User: A phenylalanine sits on a helix of the transcriptional regulator MntR, within the site this nanobody faces. What makes a better binder there?

MntR target: MKKLSPSLEDYLETIHILEQQGPVHVTDIANELGLSKPSVNRAVKTLAQDGLCDHEPYGTIRLTEEGSHIASEVLFRHVTIKGFLIQQLGISEKVAEEDACRMEHVVSAETMEKLIAYIKKSQDQ

Starting nanobody: QLQLVETGGGLVKPGGSLRLSCVVSGFSIIKYWMAWVRQAPGKELEWVSDILVPGGLIYYADSVKGRFTISTDNAKNTLYLQMSSLKPEDTAVYYCARTYGRGSLEFAYWGQGTQVTVSS

Predicted starting complex, target first:
Amino acid sequence: MKKLSPSLEDYLETIHILEQQGPVHVTDIANELGLSKPSVNRAVKTLAQDGLCDHEPYGTIRLTEEGSHIASEVLFRHVTIKGFLIQQLGISEKVAEEDACRMEHVVSAETMEKLIAYIKKSQDQ
Amino acid sequence: QLQLVETGGGLVKPGGSLRLSCVVSGFSIIKYWMAWVRQAPGKELEWVSDILVPGGLIYYADSVKGRFTISTDNAKNTLYLQMSSLKPEDTAVYYCARTYGRGSLEFAYWGQGTQVTVSS
Repeated sequence: MKKLSPSLEDYLETIHILEQQGPVHVTDIANELGLSKPSVNRAVKTLAQDGLCDHEPYGTIRLTEEGSHIASEVLFRHVTIKGFLIQQLGISEKVAEEDACRMEHVVSAETMEKLIAYIKKSQDQ
Repeated sequence: QLQLVETGGGLVKPGGSLRLSCVVSGFSIIKYWMAWVRQAPGKELEWVSDILVPGGLIYYADSVKGRFTISTDNAKNTLYLQMSSLKPEDTAVYYCARTYGRGSLEFAYWGQGTQVTVSS
């Protein structure tokens, strides 16, 4: 079975993490996501058209300020949801990672606010 | 191959300062809760501080508030603990750790530790 293309938010998150360590190229993204270079090139082109990343000299891909902000918010939702699943529900790390990867794209701001408040309340006991 | 390496410990007089570093390889520190914890001789592990880079969340134990500062250098994948106004009761082995949430003493990974000794 062929791998599915991840959402554009997954691309933003991946580029954000990778660029902390150095310049990012299509091959780095492809390796990290387990996707073909043509699929990655199409996604990067879409992100660039939306003003979320830039192609720089020598094939470097870099997030714009807006792209970095969105990526940071997605990553925050991921880590917060994963932590809740593990710490409050006792879900295994592997399952929690898979579920958090899906949930991070769909959970509303109101739900996140209530989740964070719940986590704080349970830790204060 | 995941590795957390703490450095910067040493012998210091009360009122002195030290900066601890934790160089991380094998995972990105911006993807996880990162923490400093310590263990004094004959005592249990004590949570000191943690940080979640996405969201800008930073927390401290009451015993160190106002004296210690946690920070990161994301480009170097390095966690820091700046310690000032050190007291003899701060004497401990300090560990950096990857944790699952604020104040957690459950570690996915931790380092070998660095000794901090505060003595006149």

Expert: We can compare each mutant with the baseline, the best design so far. All structures and binding effects here are computed, not measured, and may be mistaken. Numbering runs sequentially along each chain, without an antibody scheme.

User: What do the binder swaps L52N and S104G do?

Expert: L52, in the CDR2 loop, rests against target F76 and V79, while S104, in CDR3, hydrogen-bonds to target Q87. The pair is expected to help and becomes the baseline. N52 keeps F76 and hydrogen-bonds to target T80, and binder P54, L57 and Y59 gain packing, though CDR3 loses hydrogen bonds to target Q87 and Q123. CDR2 may sit more snugly, but neither swap can be credited alone.

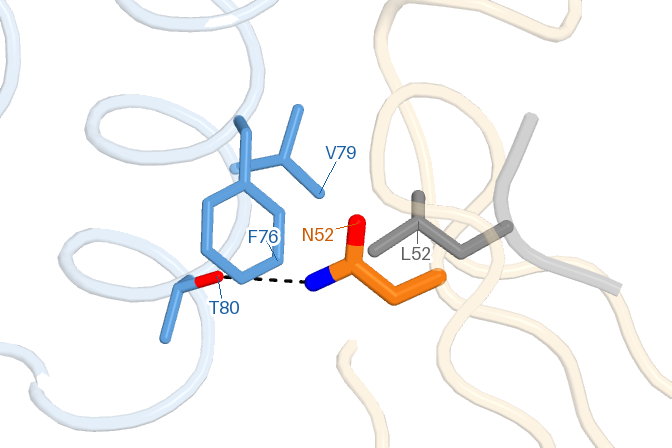
L52N beside target F76, V79 and T80, with the old side chain gray, the new one orange and target residues blue. The close-ups each come from a single predicted structure, whose polar contacts are dashed; the text goes by what most predictions agree on, which may be fewer bonds.

User: Binder P54, also in CDR2, touches target L75, F76 and V79. What about P54V?

Expert: This mutant is more likely to bind, by the model, and is carried forward. V54 keeps L75 and F76 and trades V79 for target S72. A small branched side chain probably fits this largely nonpolar patch, and removing proline may also relax the loop.

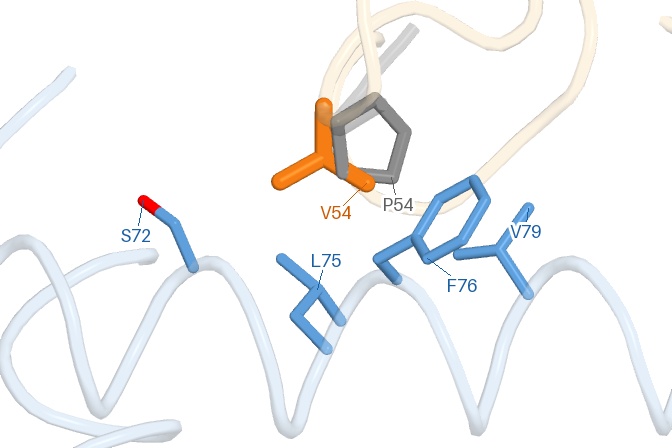
P54V with target S72, L75, F76 and V79.

User: Suppose N52I and V54L come together?

Expert: N52 touches target F76 and bonds to T80, and V54 lies against target S72, L75 and F76. The combination is predicted to be very harmful, so the baseline stays. I52 meets F76, V79 and T80 without the hydrogen bond, and L54 loses F76. Either the missing polar group or leucine's longer reach could be responsible.

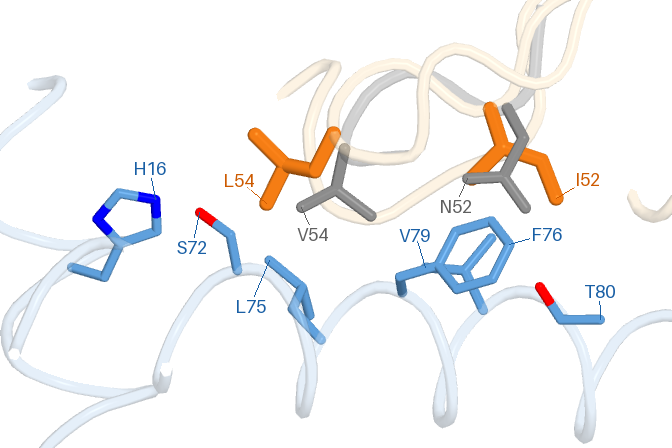
V54L and N52I with target H16, S72, L75, F76, V79 and T80.

User: And V54I with G101R?

Expert: V54 has those same three partners, and G101, in CDR3, only grazes target Q87. These swaps are expected to hurt badly and are dropped. I54 keeps valine's partners, R101 packs and hydrogen-bonds with Q87, and binder R102 gains a bond to target Q123. The contacts do not explain the decline.

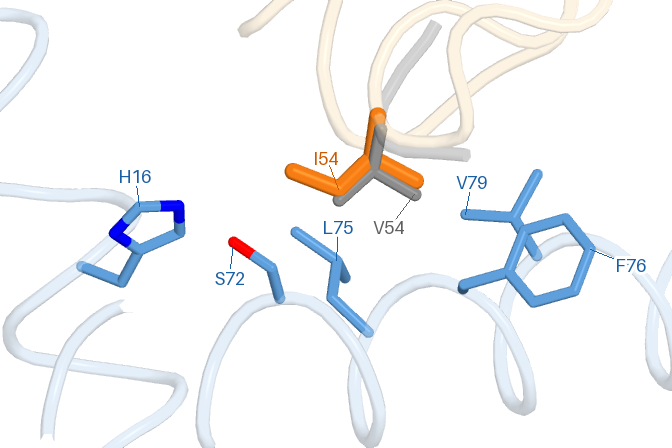
V54I with target H16, S72, L75, F76 and V79.

User: How about N52M and V54Y, at the two binder positions that share target F76?

Expert: By the model, this mutant is far less likely to bind. M52 touches target F76 and V79 but gives up the T80 bond. Y54 keeps valine's partners and hydrogen-bonds to target H16, while binder R98 forms a salt bridge with target E93. Two larger side chains may crowd CDR2 despite these gains, and neither is kept.

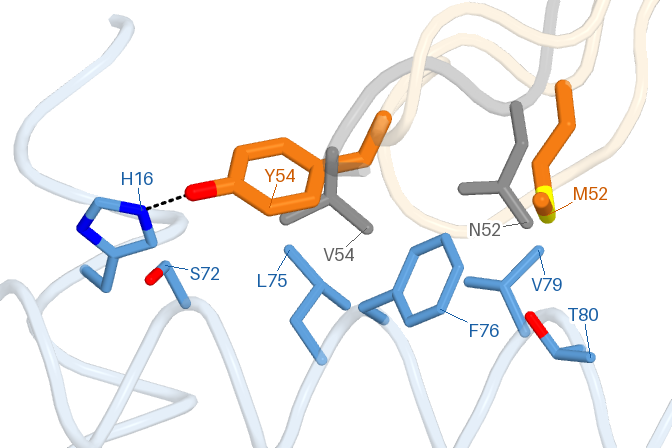
V54Y and N52M with target H16, S72, L75, F76, V79 and T80.

User: What does V54F do by itself?

Expert: Replacing the valine that spans target S72, L75 and F76 is predicted to be very harmful here, so V54 stays. F54 touches target H16 and L75, leaving S72 and F76, and binder N52 shifts from F76 to V79. This single swap suggests that a large ring cannot settle where valine does.

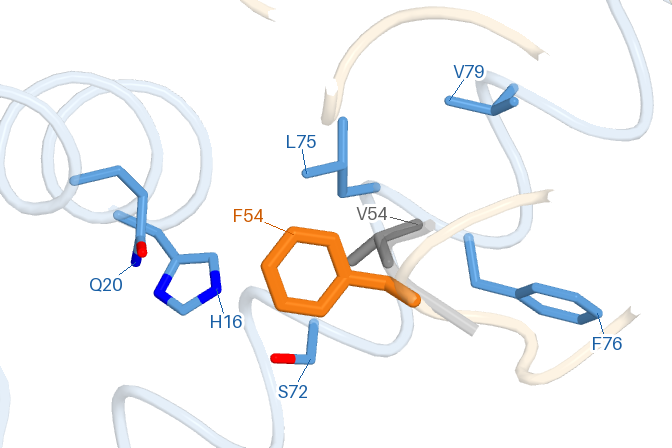
V54F with target H16, Q20, S72, L75, F76 and V79.

User: In CDR1, S28 just brushes target I17 and Q21. What happens with S28T?

Expert: It is predicted to be harmless, with no clear benefit, and the baseline keeps serine. T28 leans on target Q20 and hydrogen-bonds to Q21. Such a bond may gain little because water can satisfy the same groups.

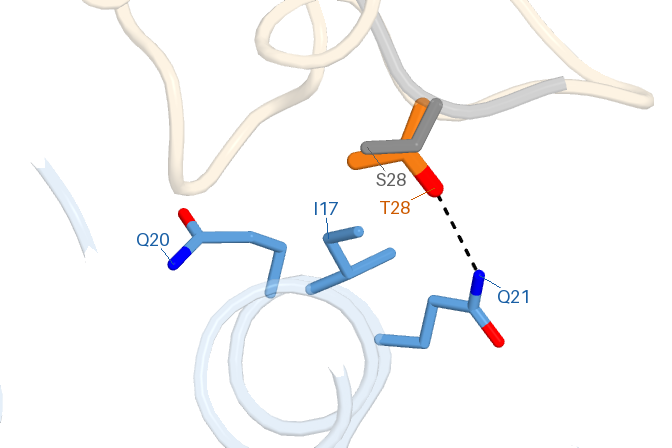
S28T with target I17, Q20 and Q21.

User: What about Y100L and G103L in CDR3?

Expert: Y100 lies across target K82, I86, Q87 and E93, while G103 hardly reaches target Q123. The pair is expected to hurt greatly and is set aside. The nanobody cannot be placed reliably, so there are no new contacts to read. Losing tyrosine's broad surface or glycine's flexibility could each unsettle the loop.

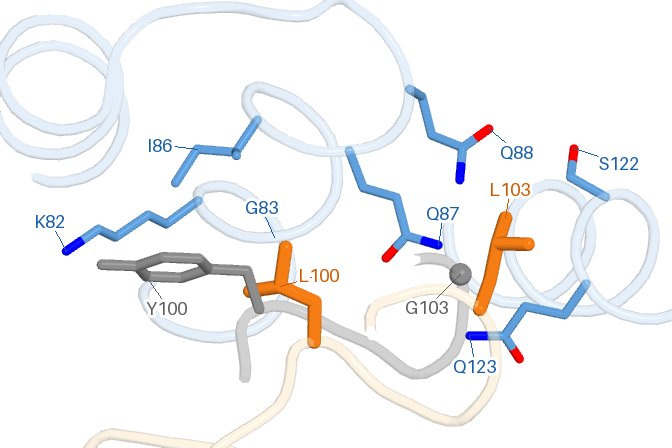
Y100L and G103L with target K82, G83, I86, Q87, Q88, S122 and Q123.

User: How do Y32I and R102H fare?

Expert: Y32, in CDR1, skims target V79. R102, in CDR3, touches target Q123 and forms a salt bridge with D124. The model makes this mutant much less likely to bind, leaving the baseline in place. I32 still skims V79, H102 packs and makes a backbone hydrogen bond with Q123, and binder Y100 loses target Q87. The salt bridge disappears, which may matter, as may the loss of tyrosine's support for the loops.

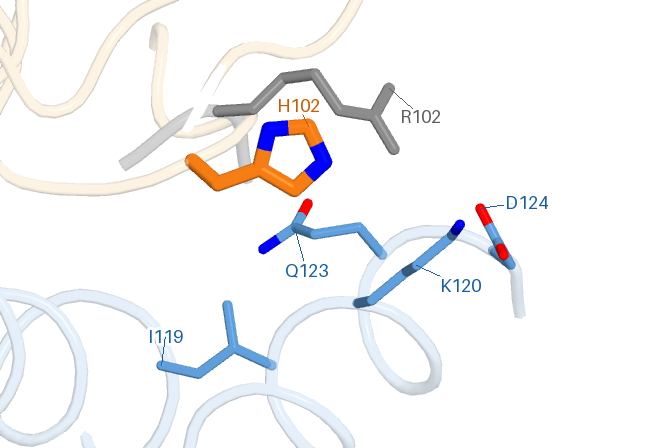
R102H with target I119, K120, Q123 and D124.

User: Binder G101 has only that glancing contact with target Q87. What does G101W do?

Expert: It is predicted to be helpful and joins the baseline. W101 nestles against target T80, G83, F84, Q87, Q88, Y118 and I119. Binder W33 and Y59 also meet I119, and binder R102 bonds to its backbone. The broad indole ring probably fills a groove between helices, burying enough surface to outweigh the loss of N52's bond to T80 and Y100's packing against Q87.

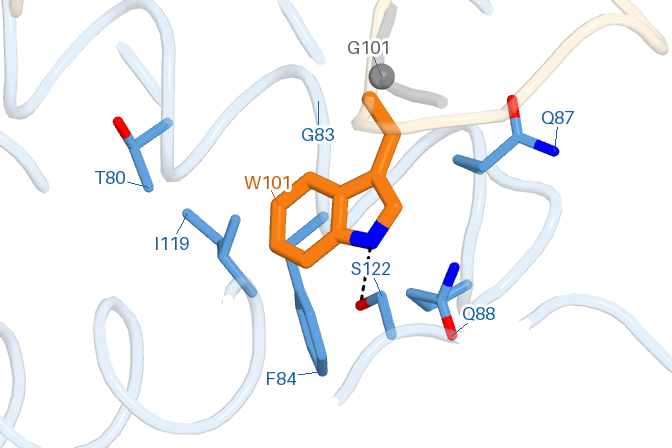
G101W with target T80, G83, F84, Q87, Q88, I119 and S122.

User: And Y32L together with L57V?

Expert: Y32 lightly touches target V79 and K82, and L57, in CDR2, rests on target F76. These swaps are expected to hurt severely and are not kept. No dependable binding arrangement emerges. Valine may be too short to reach F76, or position 32 may need its ring, but the pair cannot separate these ideas.

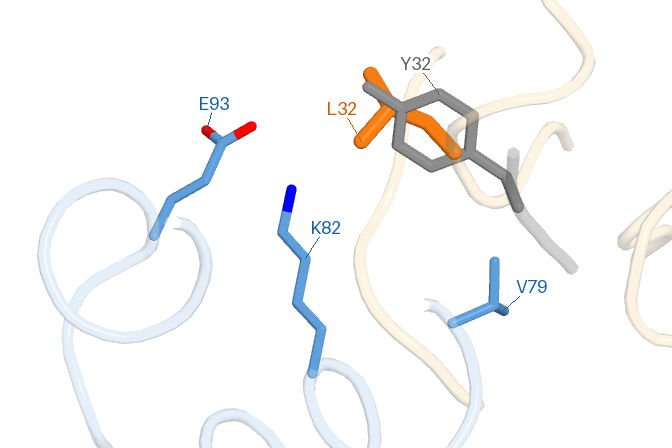
Y32L with target V79, K82 and E93.

User: In CDR3, G104 grazes target Q87 and L105 has no consistent target contact. What of G104T with L105S?

Expert: The mutant is about as likely to bind as the baseline, by the model, and does not replace it. Both positions remain peripheral. Binder N52 regains its bond to target T80, while binder F107 loses target I86 and Q87, changes that may offset each other.

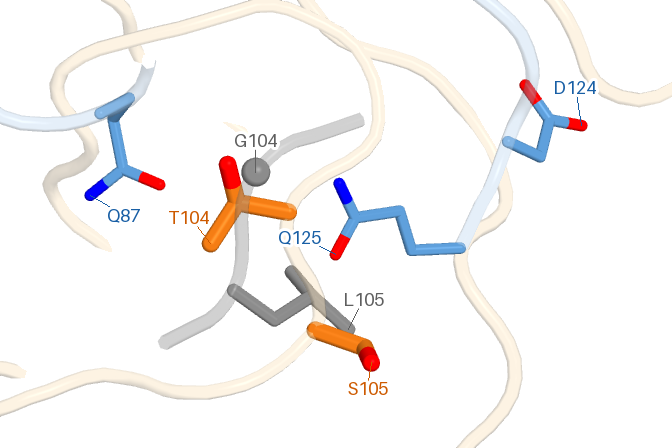
G104T and L105S with target Q87, D124 and Q125.

User: Next door, binder G103 now has no lasting contact with the target. What about G103T?

Expert: That swap is predicted to be very harmful, so glycine stays. T103 adds a hydrogen bond to target Q123, which does not account for the result. The loop may need a backbone bend that glycine adopts easily and branched threonine resists.

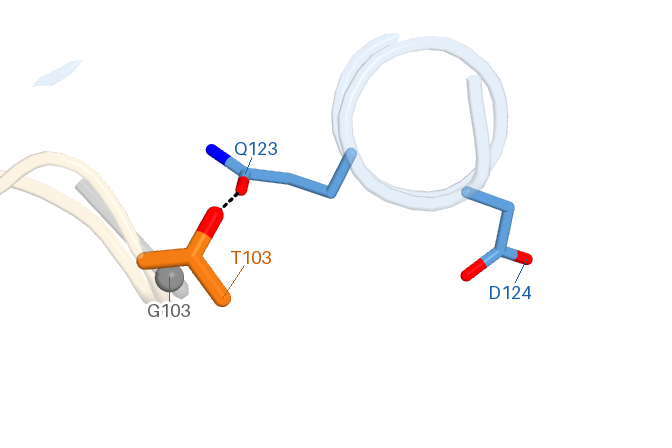
G103T with target Q123 and D124.

User: K31, in CDR1, leans on target I17. How does K31F turn out?

Expert: Binding becomes far less likely, by the model, and K31 is retained. The mutant has no trustworthy placement, so the reason is uncertain. Lysine can lay its flexible stem against isoleucine while keeping its charge in water, an arrangement a rigid ring may be unable to replace.

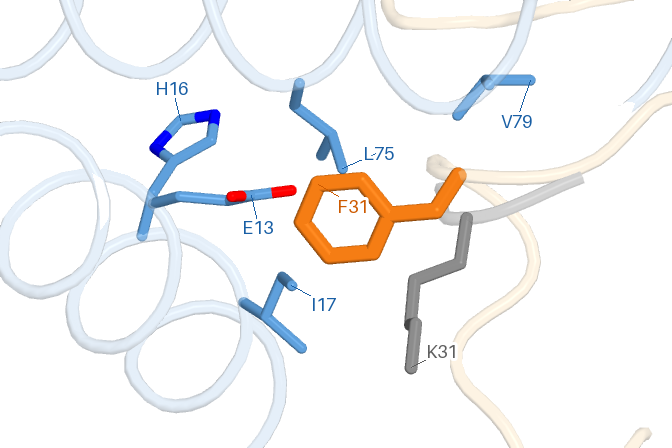
K31F, overlaid on the baseline's pose, with target E13, H16, I17, L75 and V79.

User: What about F107Y, where the CDR3 phenylalanine meets target I86 and Q87?

Expert: It is expected to make little difference, and the baseline is unchanged. Y107 touches the same residues. The ring probably does the packing, with the added hydroxyl simply tolerated.

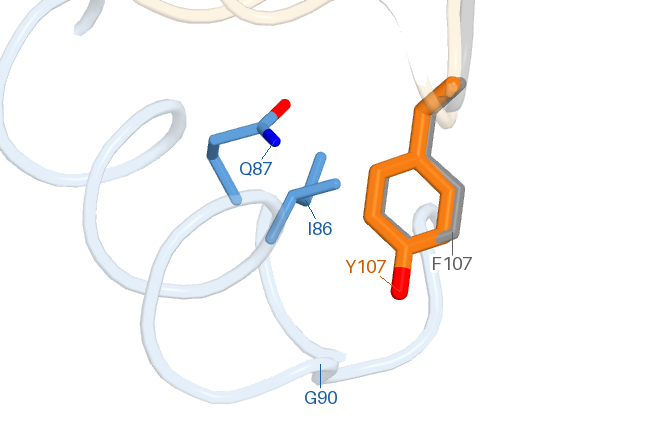
F107Y with target I86, Q87 and G90.

User: And Y32F, at the binder tyrosine that brushes target V79 and K82?

Expert: This swap is predicted to be harmless but no real advance, so Y32 stays. F32 still brushes V79, binder N52 bonds to target T80, and binder R102 touches target S122 and bonds to its backbone. The hydroxyl seems dispensable. The ring may matter more, although the isoleucine and leucine mutants each carry a second swap.

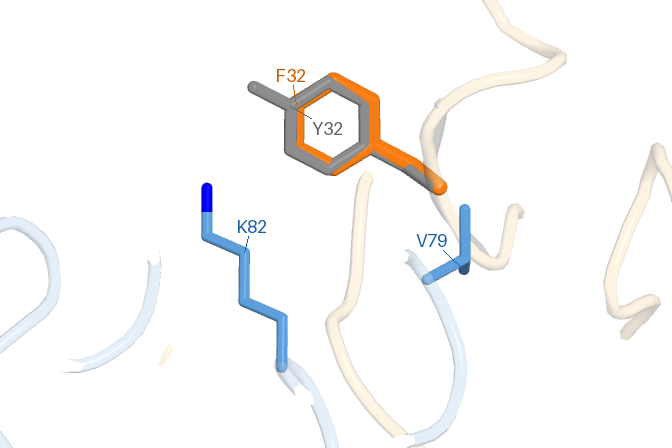
Y32F with target V79 and K82.

User: What happens with S28N and G55Q?

Expert: S28 has faint contact with target I17 and Q21, as G55, in CDR2, does with target F76. Together the swaps are expected to hurt a great deal and are discarded. N28 remains marginal, while Q55 packs against F76 and bonds to the backbone of target S72. Polar contacts form with target Q20 and E93, but binder W33 and Y59 lose target I119, and W101 loses target G83. The nanobody may be tilting away from the groove.

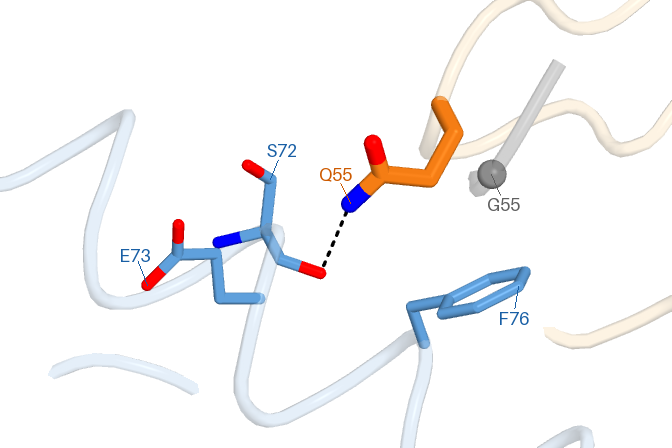
G55Q with target S72, E73 and F76.

User: How about I30D with G103A?

Expert: I30, in CDR1, sits against target I17, Q20 and L75, while G103 has no regular partner. The pair is predicted to be highly harmful and is not adopted. No reliable complex emerges. Burying aspartate's charge against nonpolar side chains is probably costly, but G103T suggests that losing the glycine could also be enough.

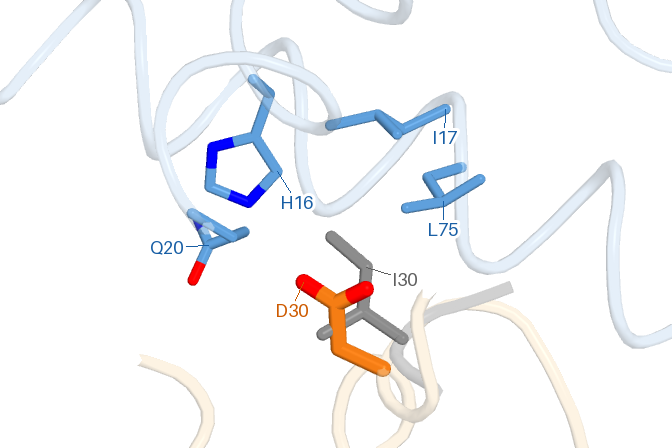
I30D, overlaid on the baseline's pose, with target H16, I17, Q20 and L75.

User: Which design comes out best overall?

Expert: It carries L52N, P54V, G101W and S104G. By the model, it is far more likely to bind than the starting nanobody, and its interface is predicted with confidence.

Its sequence: QLQLVETGGGLVKPGGSLRLSCVVSGFSIIKYWMAWVRQAPGKELEWVSDINVVGGLIYYADSVKGRFTISTDNAKNTLYLQMSSLKPEDTAVYYCARTYWRGGLEFAYWGQGTQVTVSS

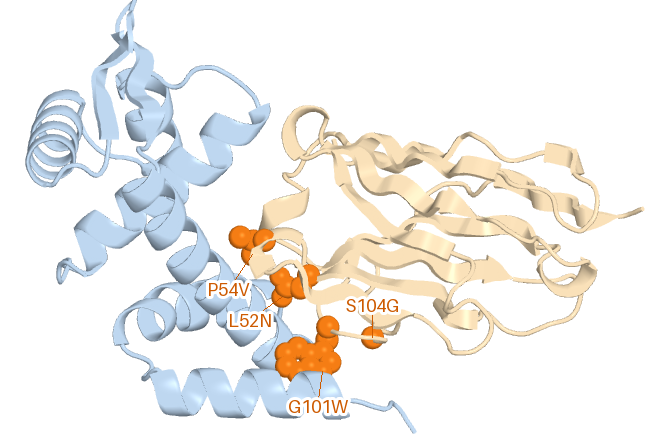
The whole final complex, with the target pale blue, the binder pale orange and side chains that differ from the start as orange spheres.

User: So what does this target want from a binder?

Expert: The predictions favor close packing, with each side chain sized to its spot. Tryptophan at binder 101 occupies the groove around target G83, F84, Y118 and I119, supported by binder W33, Y59 and R102, the last of which bonds to the target backbone. Around target F76, they favor compact valine at binder 54, alongside N52 and L57. Single swaps support W101 and V54, whereas the evidence for N52 and L57 comes from pairs.

They also favor keeping nonpolar I30 and flexible K31 against target I17, and aromatic rings at binder 100 and 107 against target I86, with phenylalanine or tyrosine serving at 107. Binder 103 is best left as glycine, and 32 probably as an aromatic residue.

The predictions argue against phenylalanine at binder 31 or 54 and, less certainly, against other enlargements at 54 or 55 and a negative charge at 30. Extra hydrogen bonds are a poor guide on their own, since several mutants gain them while predicted binding stays level or falls sharply.